The starting design was a 122-residue nanobody seated against the helices of its target, an ABM domain-containing protein.

Target sequence: MIKIVAKNTIKIEEKETYIKLAKELIEKSRQEAGCISYSLFEDLNDESVLTFIEEWQDQKAIDLHNNSDHFKLLFPLLVNLSVGSFEVNLYKEV

Starting nanobody: EVQLVESGGGLVQPGGSLTLSCAASGFTDSSDVFAWYRQAPGKKRELVAGINEEGPQVYMDSVKGRFTISRDNAKNSVYLQMNSLRAEDTAVYYCARVGANDGGGMKYFQSWGQGTLVTVSS

A model of the two together, with the target as the first chain:
Amino acid sequence: MIKIVAKNTIKIEEKETYIKLAKELIEKSRQEAGCISYSLFEDLNDESVLTFIEEWQDQKAIDLHNNSDHFKLLFPLLVNLSVGSFEVNLYKEV
Amino acid sequence: EVQLVESGGGLVQPGGSLTLSCAASGFTDSSDVFAWYRQAPGKKRELVAGINEEGPQVYMDSVKGRFTISRDNAKNSVYLQMNSLRAEDTAVYYCARVGANDGGGMKYFQSWGQGTLVTVSS
């Protein structure tokens, strides 16, 4: 099991649009066979910081996700609503 | 450098239809996402619809079921078919190119056209 934490600071005026696009990405991603969980969270201290927290079976599942039609469509649109780029970190349980 | 030129705007009655076109010139990557945005008077520019080269499309709720985005890669063109138009669809419509990661990093870019005015009025 691999956990992904993908942190993003958004343009605050675009938050509603960001969440709408993100919900579509979440729905499609949860349907992938290798997806254990996929959710979006808001930082309690900064409402402009939204973080995807994901769990995948293995690296192959992540590679399939990154090459999926829904990721290739929605991820660039989400980045366009952001200030800067995503900070992405991968973890395994110890 | 990519240049985008929108066309097809005009005056139309409520319930009517229009097709907007966006011609891209310069180099484009087939992995790019093209999107239509609009800006109504007194409002911020907002996303309407997006499409990638593989065919997947996304629509905002305000236009879902009425608008269709499409792409012709051979002509470097993107289209927005607008049906069942309403007064609230009145806006300047912009075509945008939204690039994704193109190699060794997470780089994103956006290019804009000049816009085409759509007026929906009785």

All structures and binding outcomes here were predicted by computation, and none came from an assay. Residues are numbered sequentially, not by an antibody scheme.

The binder's loops covered a largely hydrophobic patch. Val33 in CDR1 lay on target Leu73, Pro76 and Leu77, and Val58 in CDR2 on target Leu21, Leu73 and Leu74. From CDR3, Val98, Met106 and Tyr108 met target Pro76, Phe75 and Val79, respectively. In the framework, Leu47 and Met60 rested on target Leu21, Tyr37 hydrogen-bonded to target Asn80, and Lys44 and Asp61 formed salt bridges with target Glu14 and Lys20. Each round edited the best design so far, called the template.

## Round 1: Asn52Met and Val58Tyr

Predicted binding placed Asn52Met with Val58Tyr, both in CDR2, below the template. Met52 kept target Leu73 and added Lys72, while Tyr58 exchanged target Leu73 for Glu24. Binder Val33 lost target Pro76, so the larger side chains may have shifted the fit.

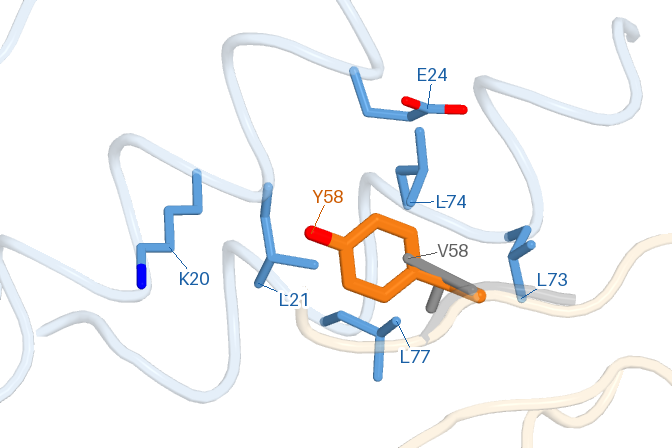
Val58Tyr, with the old side chain gray, the new one orange, and target residues including Leu21, Glu24 and Leu74 blue. Only one of the repeated predictions is pictured each time, with dashes for its possible hydrogen bonds; the discussion ignores those that don't recur across predictions.

## Round 2: Gly50Tyr

The binder with Gly50Tyr was expected to bind far less avidly than the template. This CDR2 glycine had only grazed target Leu73, and the variant could not be placed reliably. There was probably no room for a ring.

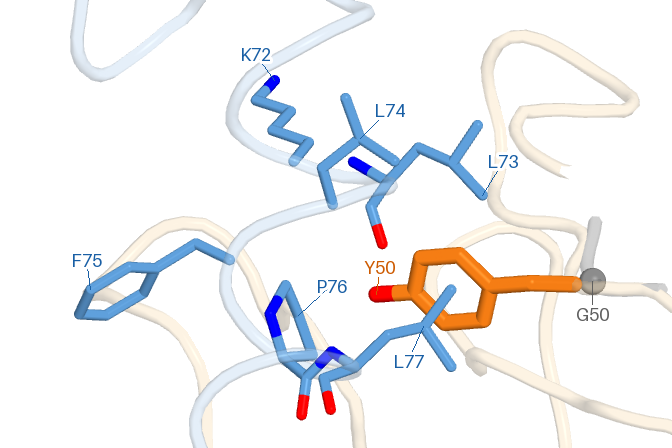
Gly50Tyr overlaid on the template's pose, near target Leu73, Leu74 and Leu77.

## Round 3: Val58Leu and Met106Ser

Relative to the template, Val58Leu with Met106Ser lowered predicted affinity. Val58 had touched three target leucines and Met106 the target's Phe75, but the new binding position was uncertain. A short, polar serine would cover that ring poorly, though either edit could have been responsible.

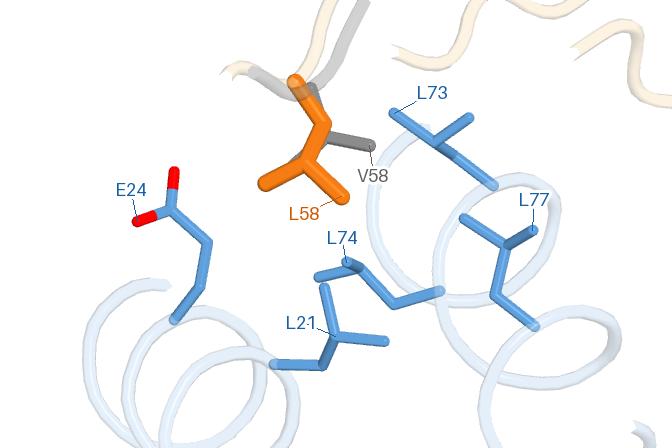
Val58Leu beside target Leu21, Leu73 and Leu74.

## Round 4: Val58Ile

The computed outcome for Val58Ile, against the template, was a wash. Isoleucine kept target Leu73 and Leu74 and traded Leu21 for Glu24. The extra carbon seemed tolerated without benefit, and valine stayed.

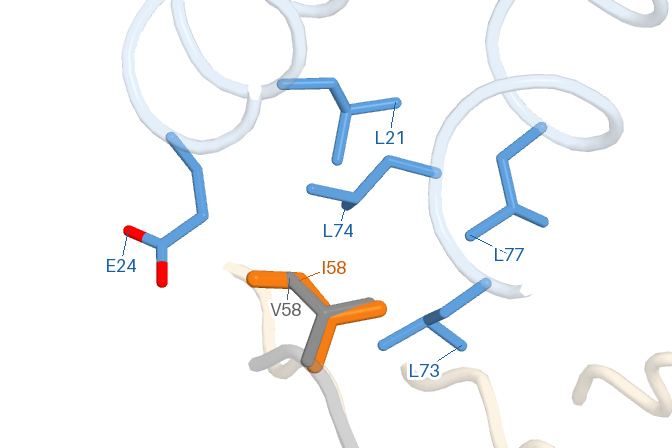
Val58Ile beside target Glu24, Leu73 and Leu74.

## Round 5: Val33Tyr and Val98Ala

The variant with Val33Tyr and Val98Ala showed greatly reduced binding in the prediction. Both valines had rested on target Pro76, and no dependable arrangement emerged without them. Crowding by tyrosine, lost packing with alanine, or both could account for this.

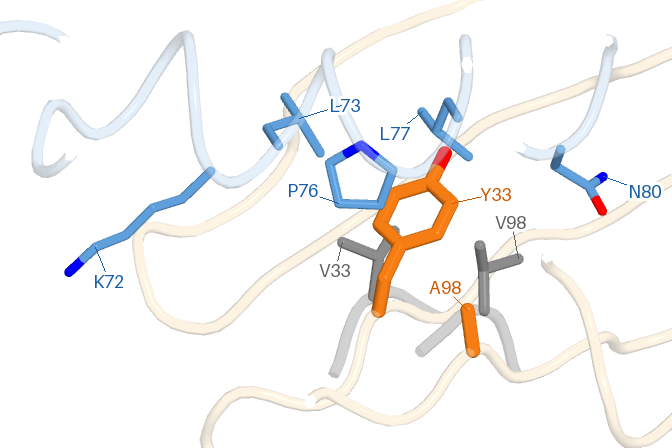
Val33Tyr and Val98Ala overlaid on the template's pose, near target Leu73, Pro76 and Leu77.

## Round 6: Val58Thr

Modelling put Val58Thr about level with the template. Threonine, similar to valine in shape, kept the leucine contacts and hydrogen-bonded to target Glu24. Binder Tyr59 gained a backbone hydrogen bond to target Lys20, while binder Gln110 lost its packing against target Asn80. The cost of burying a hydroxyl may have offset the new bonds, and the edit was not adopted.

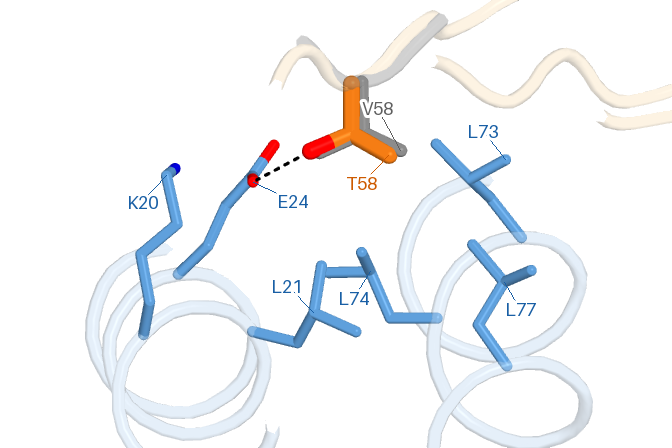
Val58Thr with target Lys20, Glu24 and the nearby leucines.

## Round 7: Ala35Val

With Ala35Val in CDR1, the binder was expected to bind less avidly than the template. Both side chains merely brushed target Leu77, and binder Lys44 lost its salt bridge to target Glu14. The added bulk may have disturbed the seating without supplying useful packing.

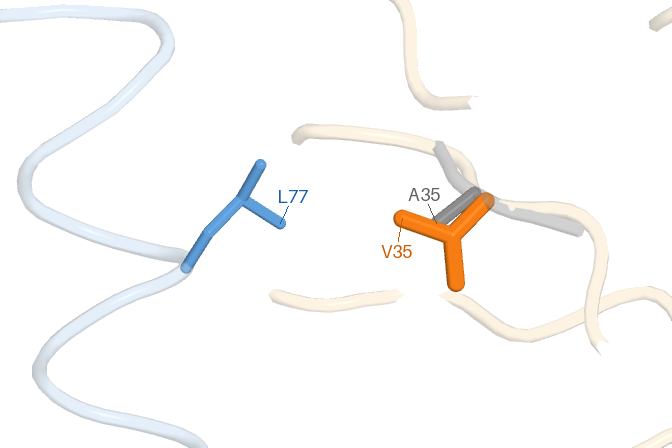
Ala35Val beside target Leu77.

## Round 8: Asn52Val

With the template as the baseline, Asn52Val raised predicted affinity and was carried forward. Both residues lay against target Leu73, but a nonpolar valine plausibly suited leucine better than an amide did. Binder Glu53 also gained a salt bridge to target Lys72, although it replaced binder Glu54 as the acid close to target Asp69.

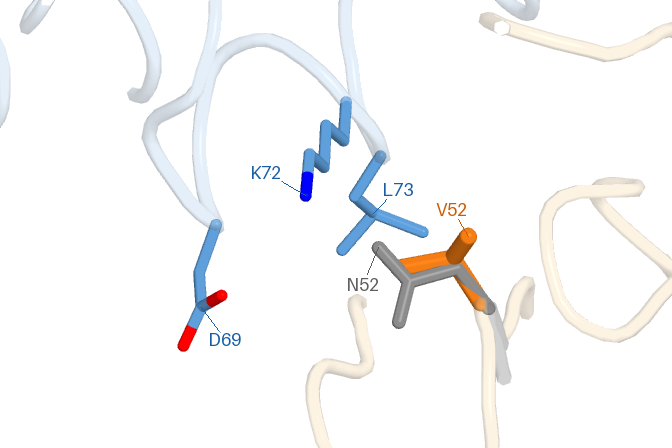
Asn52Val with target Asp69, Lys72 and Leu73.

## Round 9: Gly50Glu

The predicted outcome for Gly50Glu was a large loss against the new template. Glycine's light touch on target Leu73 gave way to a complex with no well-defined arrangement. As with tyrosine, size was the likely obstacle, perhaps compounded by a charge among leucines.

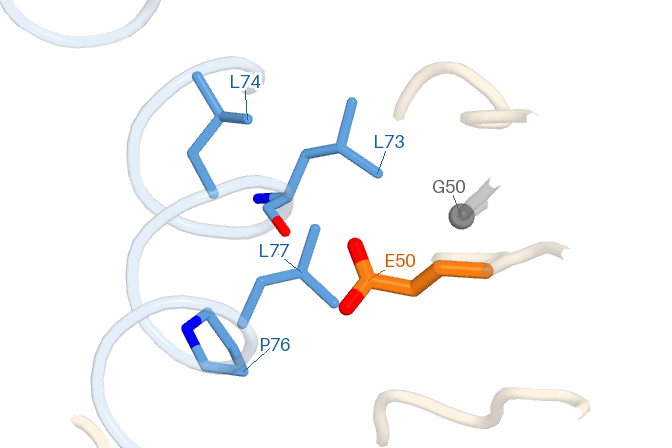
Gly50Glu near target Leu73, Leu74 and Leu77.

## Round 10: Ile51Met and Val98Trp

The variant combining Ile51Met in CDR2 with Val98Trp showed weaker modelled binding than the template. Position 51 still only skimmed target Leu73, and tryptophan kept valine's contacts with target Pro76 and Asn80. Binder Val33, however, lost target Pro76 and Leu77, possibly because the large ring held it away.

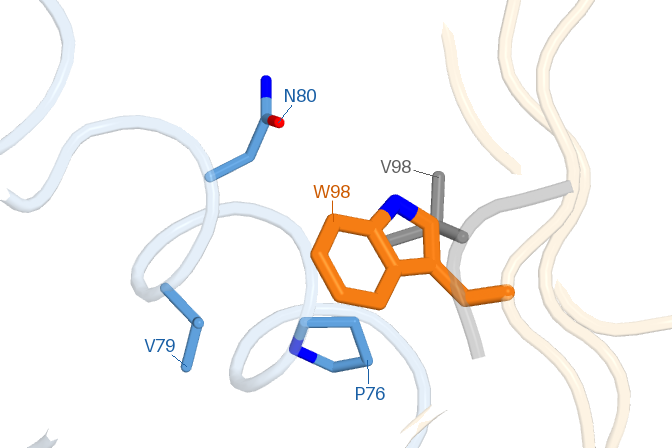
Val98Trp near target Pro76, Val79 and Asn80, with the old binder overlaid on the new pose.

## Round 11: Glu53Asp and Gly104Tyr

The prediction placed Glu53Asp in CDR2 with Gly104Tyr in CDR3 above the template, and both were kept. The shorter acid gave up the salt bridge to target Lys72 but escaped the like charge of target Asp69. Position 104 had no lasting target contact before or after. Relief of repulsion may have helped, but the contacts did not settle which edit mattered.

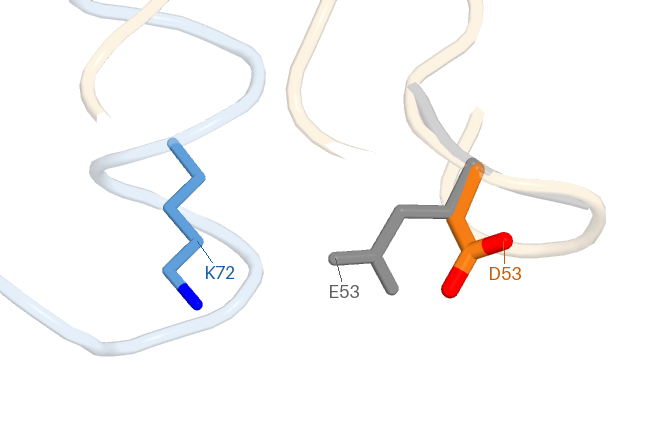
Glu53Asp beside target Lys72.

## Round 12: Val33Ile and Gln57Ile

The binder carrying Val33Ile and Gln57Ile was expected to bind much less avidly than the template. Val33 had nestled against target Leu73, Pro76 and Leu77, whereas Gln57 in CDR2 scarcely reached Leu73. The variant's placement was unreliable. A tight space at position 33 would fit both this result and round 5, though neither isolated it.

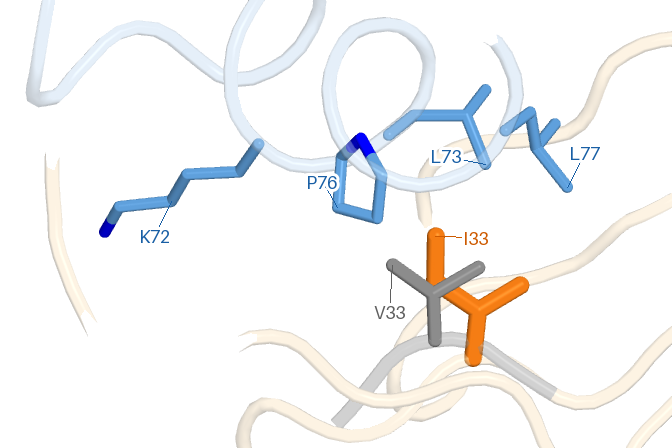
Val33Ile with target Leu73, Pro76 and Leu77.

## Round 13: Gly50Val and Gly99Pro

Compared with the template, Gly50Val with Gly99Pro sharply lowered computed affinity. Gly50 had grazed target Leu73, Gly99 in CDR3 had made no stable contact, and the variant found no convincing fit. Proline may have strained the loop, but the loss also matched the other replacements of Gly50.

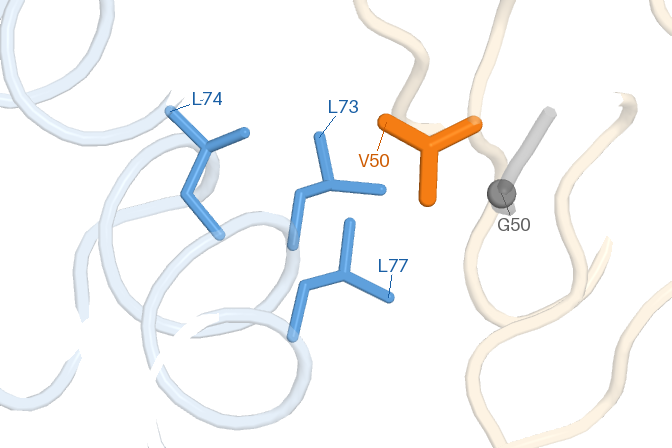
Gly50Val near target Leu73, Leu74 and Leu77.

## Round 14: Val58Thr and Tyr108Leu

The predicted outcome for Val58Thr with Tyr108Leu was a gain, and the pair entered the template. Thr58 hydrogen-bonded to target Glu24 and kept Leu73 and Leu74, though not Leu21. Leu108 took over tyrosine's contact with target Val79, which binder Met106 now also reached, while binder Gln110 lost its hydrogen bond to target Asn80. Threonine alone had been neutral on an earlier template, suggesting that the benefit came from leucine's aliphatic packing or from the combination.

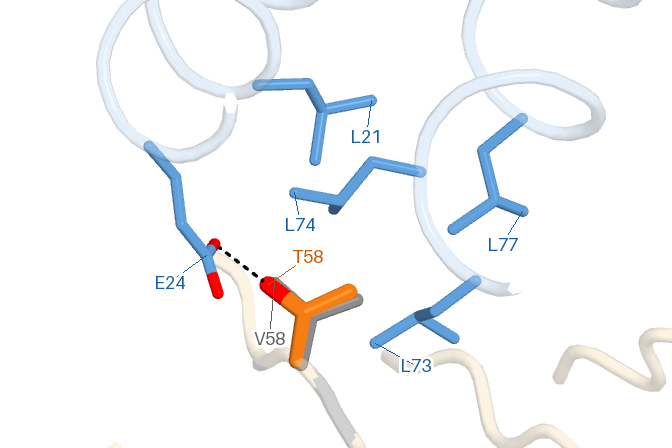
Val58Thr with target Glu24, Leu73 and Leu74.

## Round 15: Ala35Trp

The Ala35Trp variant showed far weaker predicted binding than the template. Tryptophan pressed against target Leu77, which alanine had hardly reached, but binder Val98, Asn101 and Met106 lost target Leu77, Phe71 and Phe75, respectively. The ring apparently won its contact by displacing CDR3.

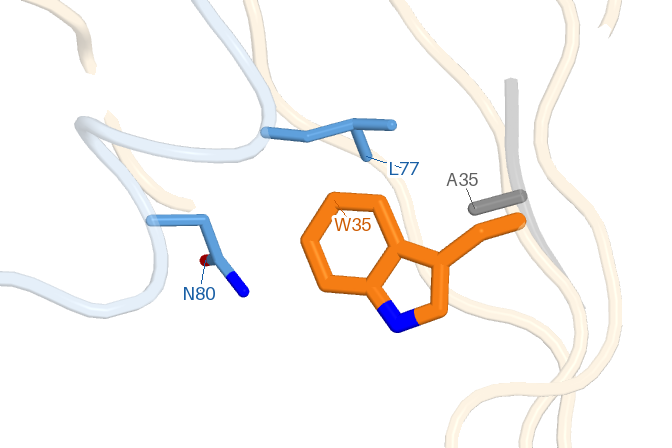
Ala35Trp beside target Leu77 and Asn80.

## Round 16: Gly103Pro

Modelling ranked Gly103Pro, in CDR3, below the template. Glycine had skimmed target Asn67, whereas proline met target Asn66 and Phe71, and binder Tyr104 reached target Val88. In exchange, binder Val98 lost target Leu77 and Asn80, and binder Asn101 lost target Phe71. A stiffer loop may have sacrificed the more useful contacts.

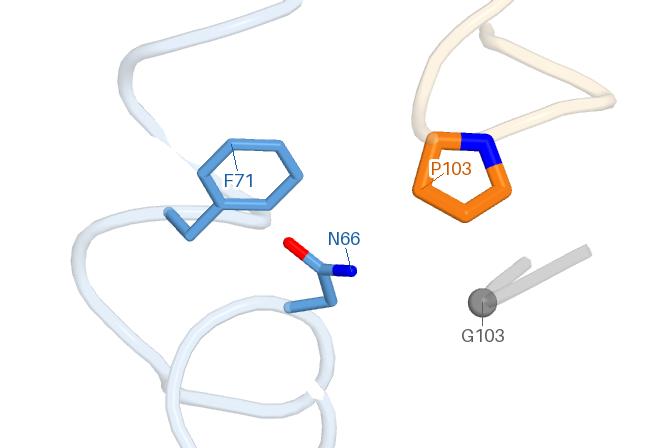
Gly103Pro near target Asn66 and Phe71, with the old binder overlaid on the new pose.

## Round 17: Glu54Ser and Met106Gly

With Glu54Ser and Met106Gly, the binder was expected to bind less avidly than the template. Position 54 in CDR2 held no persistent contact in either form. Met106 had spanned target Phe75, Pro76 and Val79, whereas glycine only brushed Phe75, and binder Val98 lost target Leu77. The lost hydrophobic cover probably outweighed new contacts from binder Leu108 and Gln110 to target Asn80.

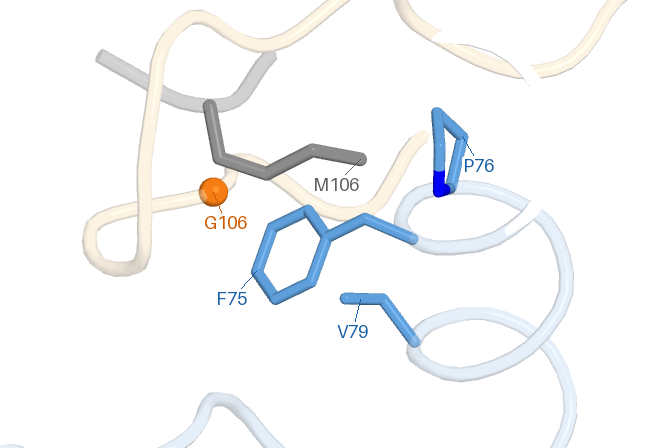
Met106Gly with target Phe75, Pro76 and Val79.

## Round 18: Val98Phe and Gly99Arg

Val98Phe with Gly99Arg kept predicted affinity near the template's, and the template stood. Phe98 held target Leu77 and Asn80 but lost Pro76, and Arg99 gave up glycine's faint touch on that proline. Binder Leu108 gained target Pro76 and Asn80, perhaps compensating as binder Asn101 left target Phe71 and binder Met106 left target Pro76 and Val79.

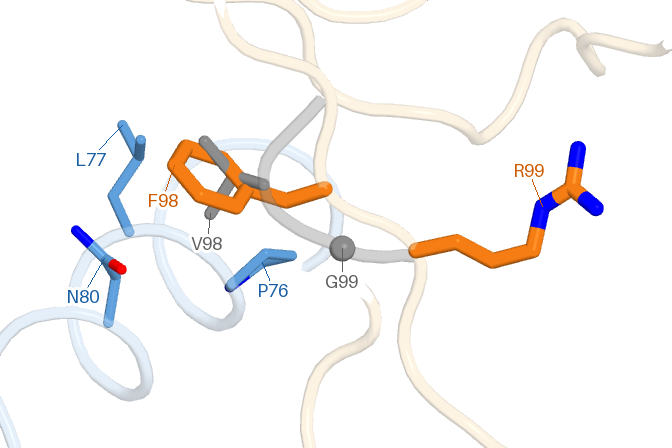
Val98Phe and Gly99Arg with target Pro76, Leu77 and Asn80.

## The final design

The best design came from round 14 and carried Asn52Val, Glu53Asp, Val58Thr, Gly104Tyr and Tyr108Leu. It was predicted to bind far better than the starting nanobody, with a confidently modelled interface.

Final sequence: EVQLVESGGGLVQPGGSLTLSCAASGFTDSSDVFAWYRQAPGKKRELVAGIVDEGPQTYMDSVKGRFTISRDNAKNSVYLQMNSLRAEDTAVYYCARVGANDGYGMKLFQSWGQGTLVTVSS

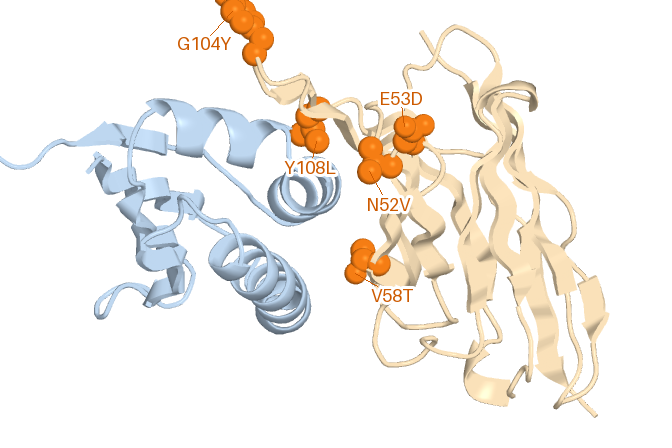
The final complex, with the target pale blue, the binder pale orange and the changed side chains as orange spheres.

The predictions favored moderately sized aliphatic side chains over the target's hydrophobic helical face: binder Val33 and Val98 on target Pro76 and Leu77, Val52 on target Leu73, Met106 across target Phe75, Pro76 and Val79, and Leu108 on target Val79. Framework Leu47 and Met60 covered target Leu21, and binder Tyr37 hydrogen-bonded to target Asn80. Binder position 58 accepted the beta-branched valine, isoleucine or threonine, the last adding a hydrogen bond to target Glu24.

They also favored keeping binder Gly50 and Ala35 small and avoiding proline at position 103. On the weaker evidence of paired edits, they disfavored enlarging binder Val33, shortening Met106, or leaving an acidic side chain close to target Asp69.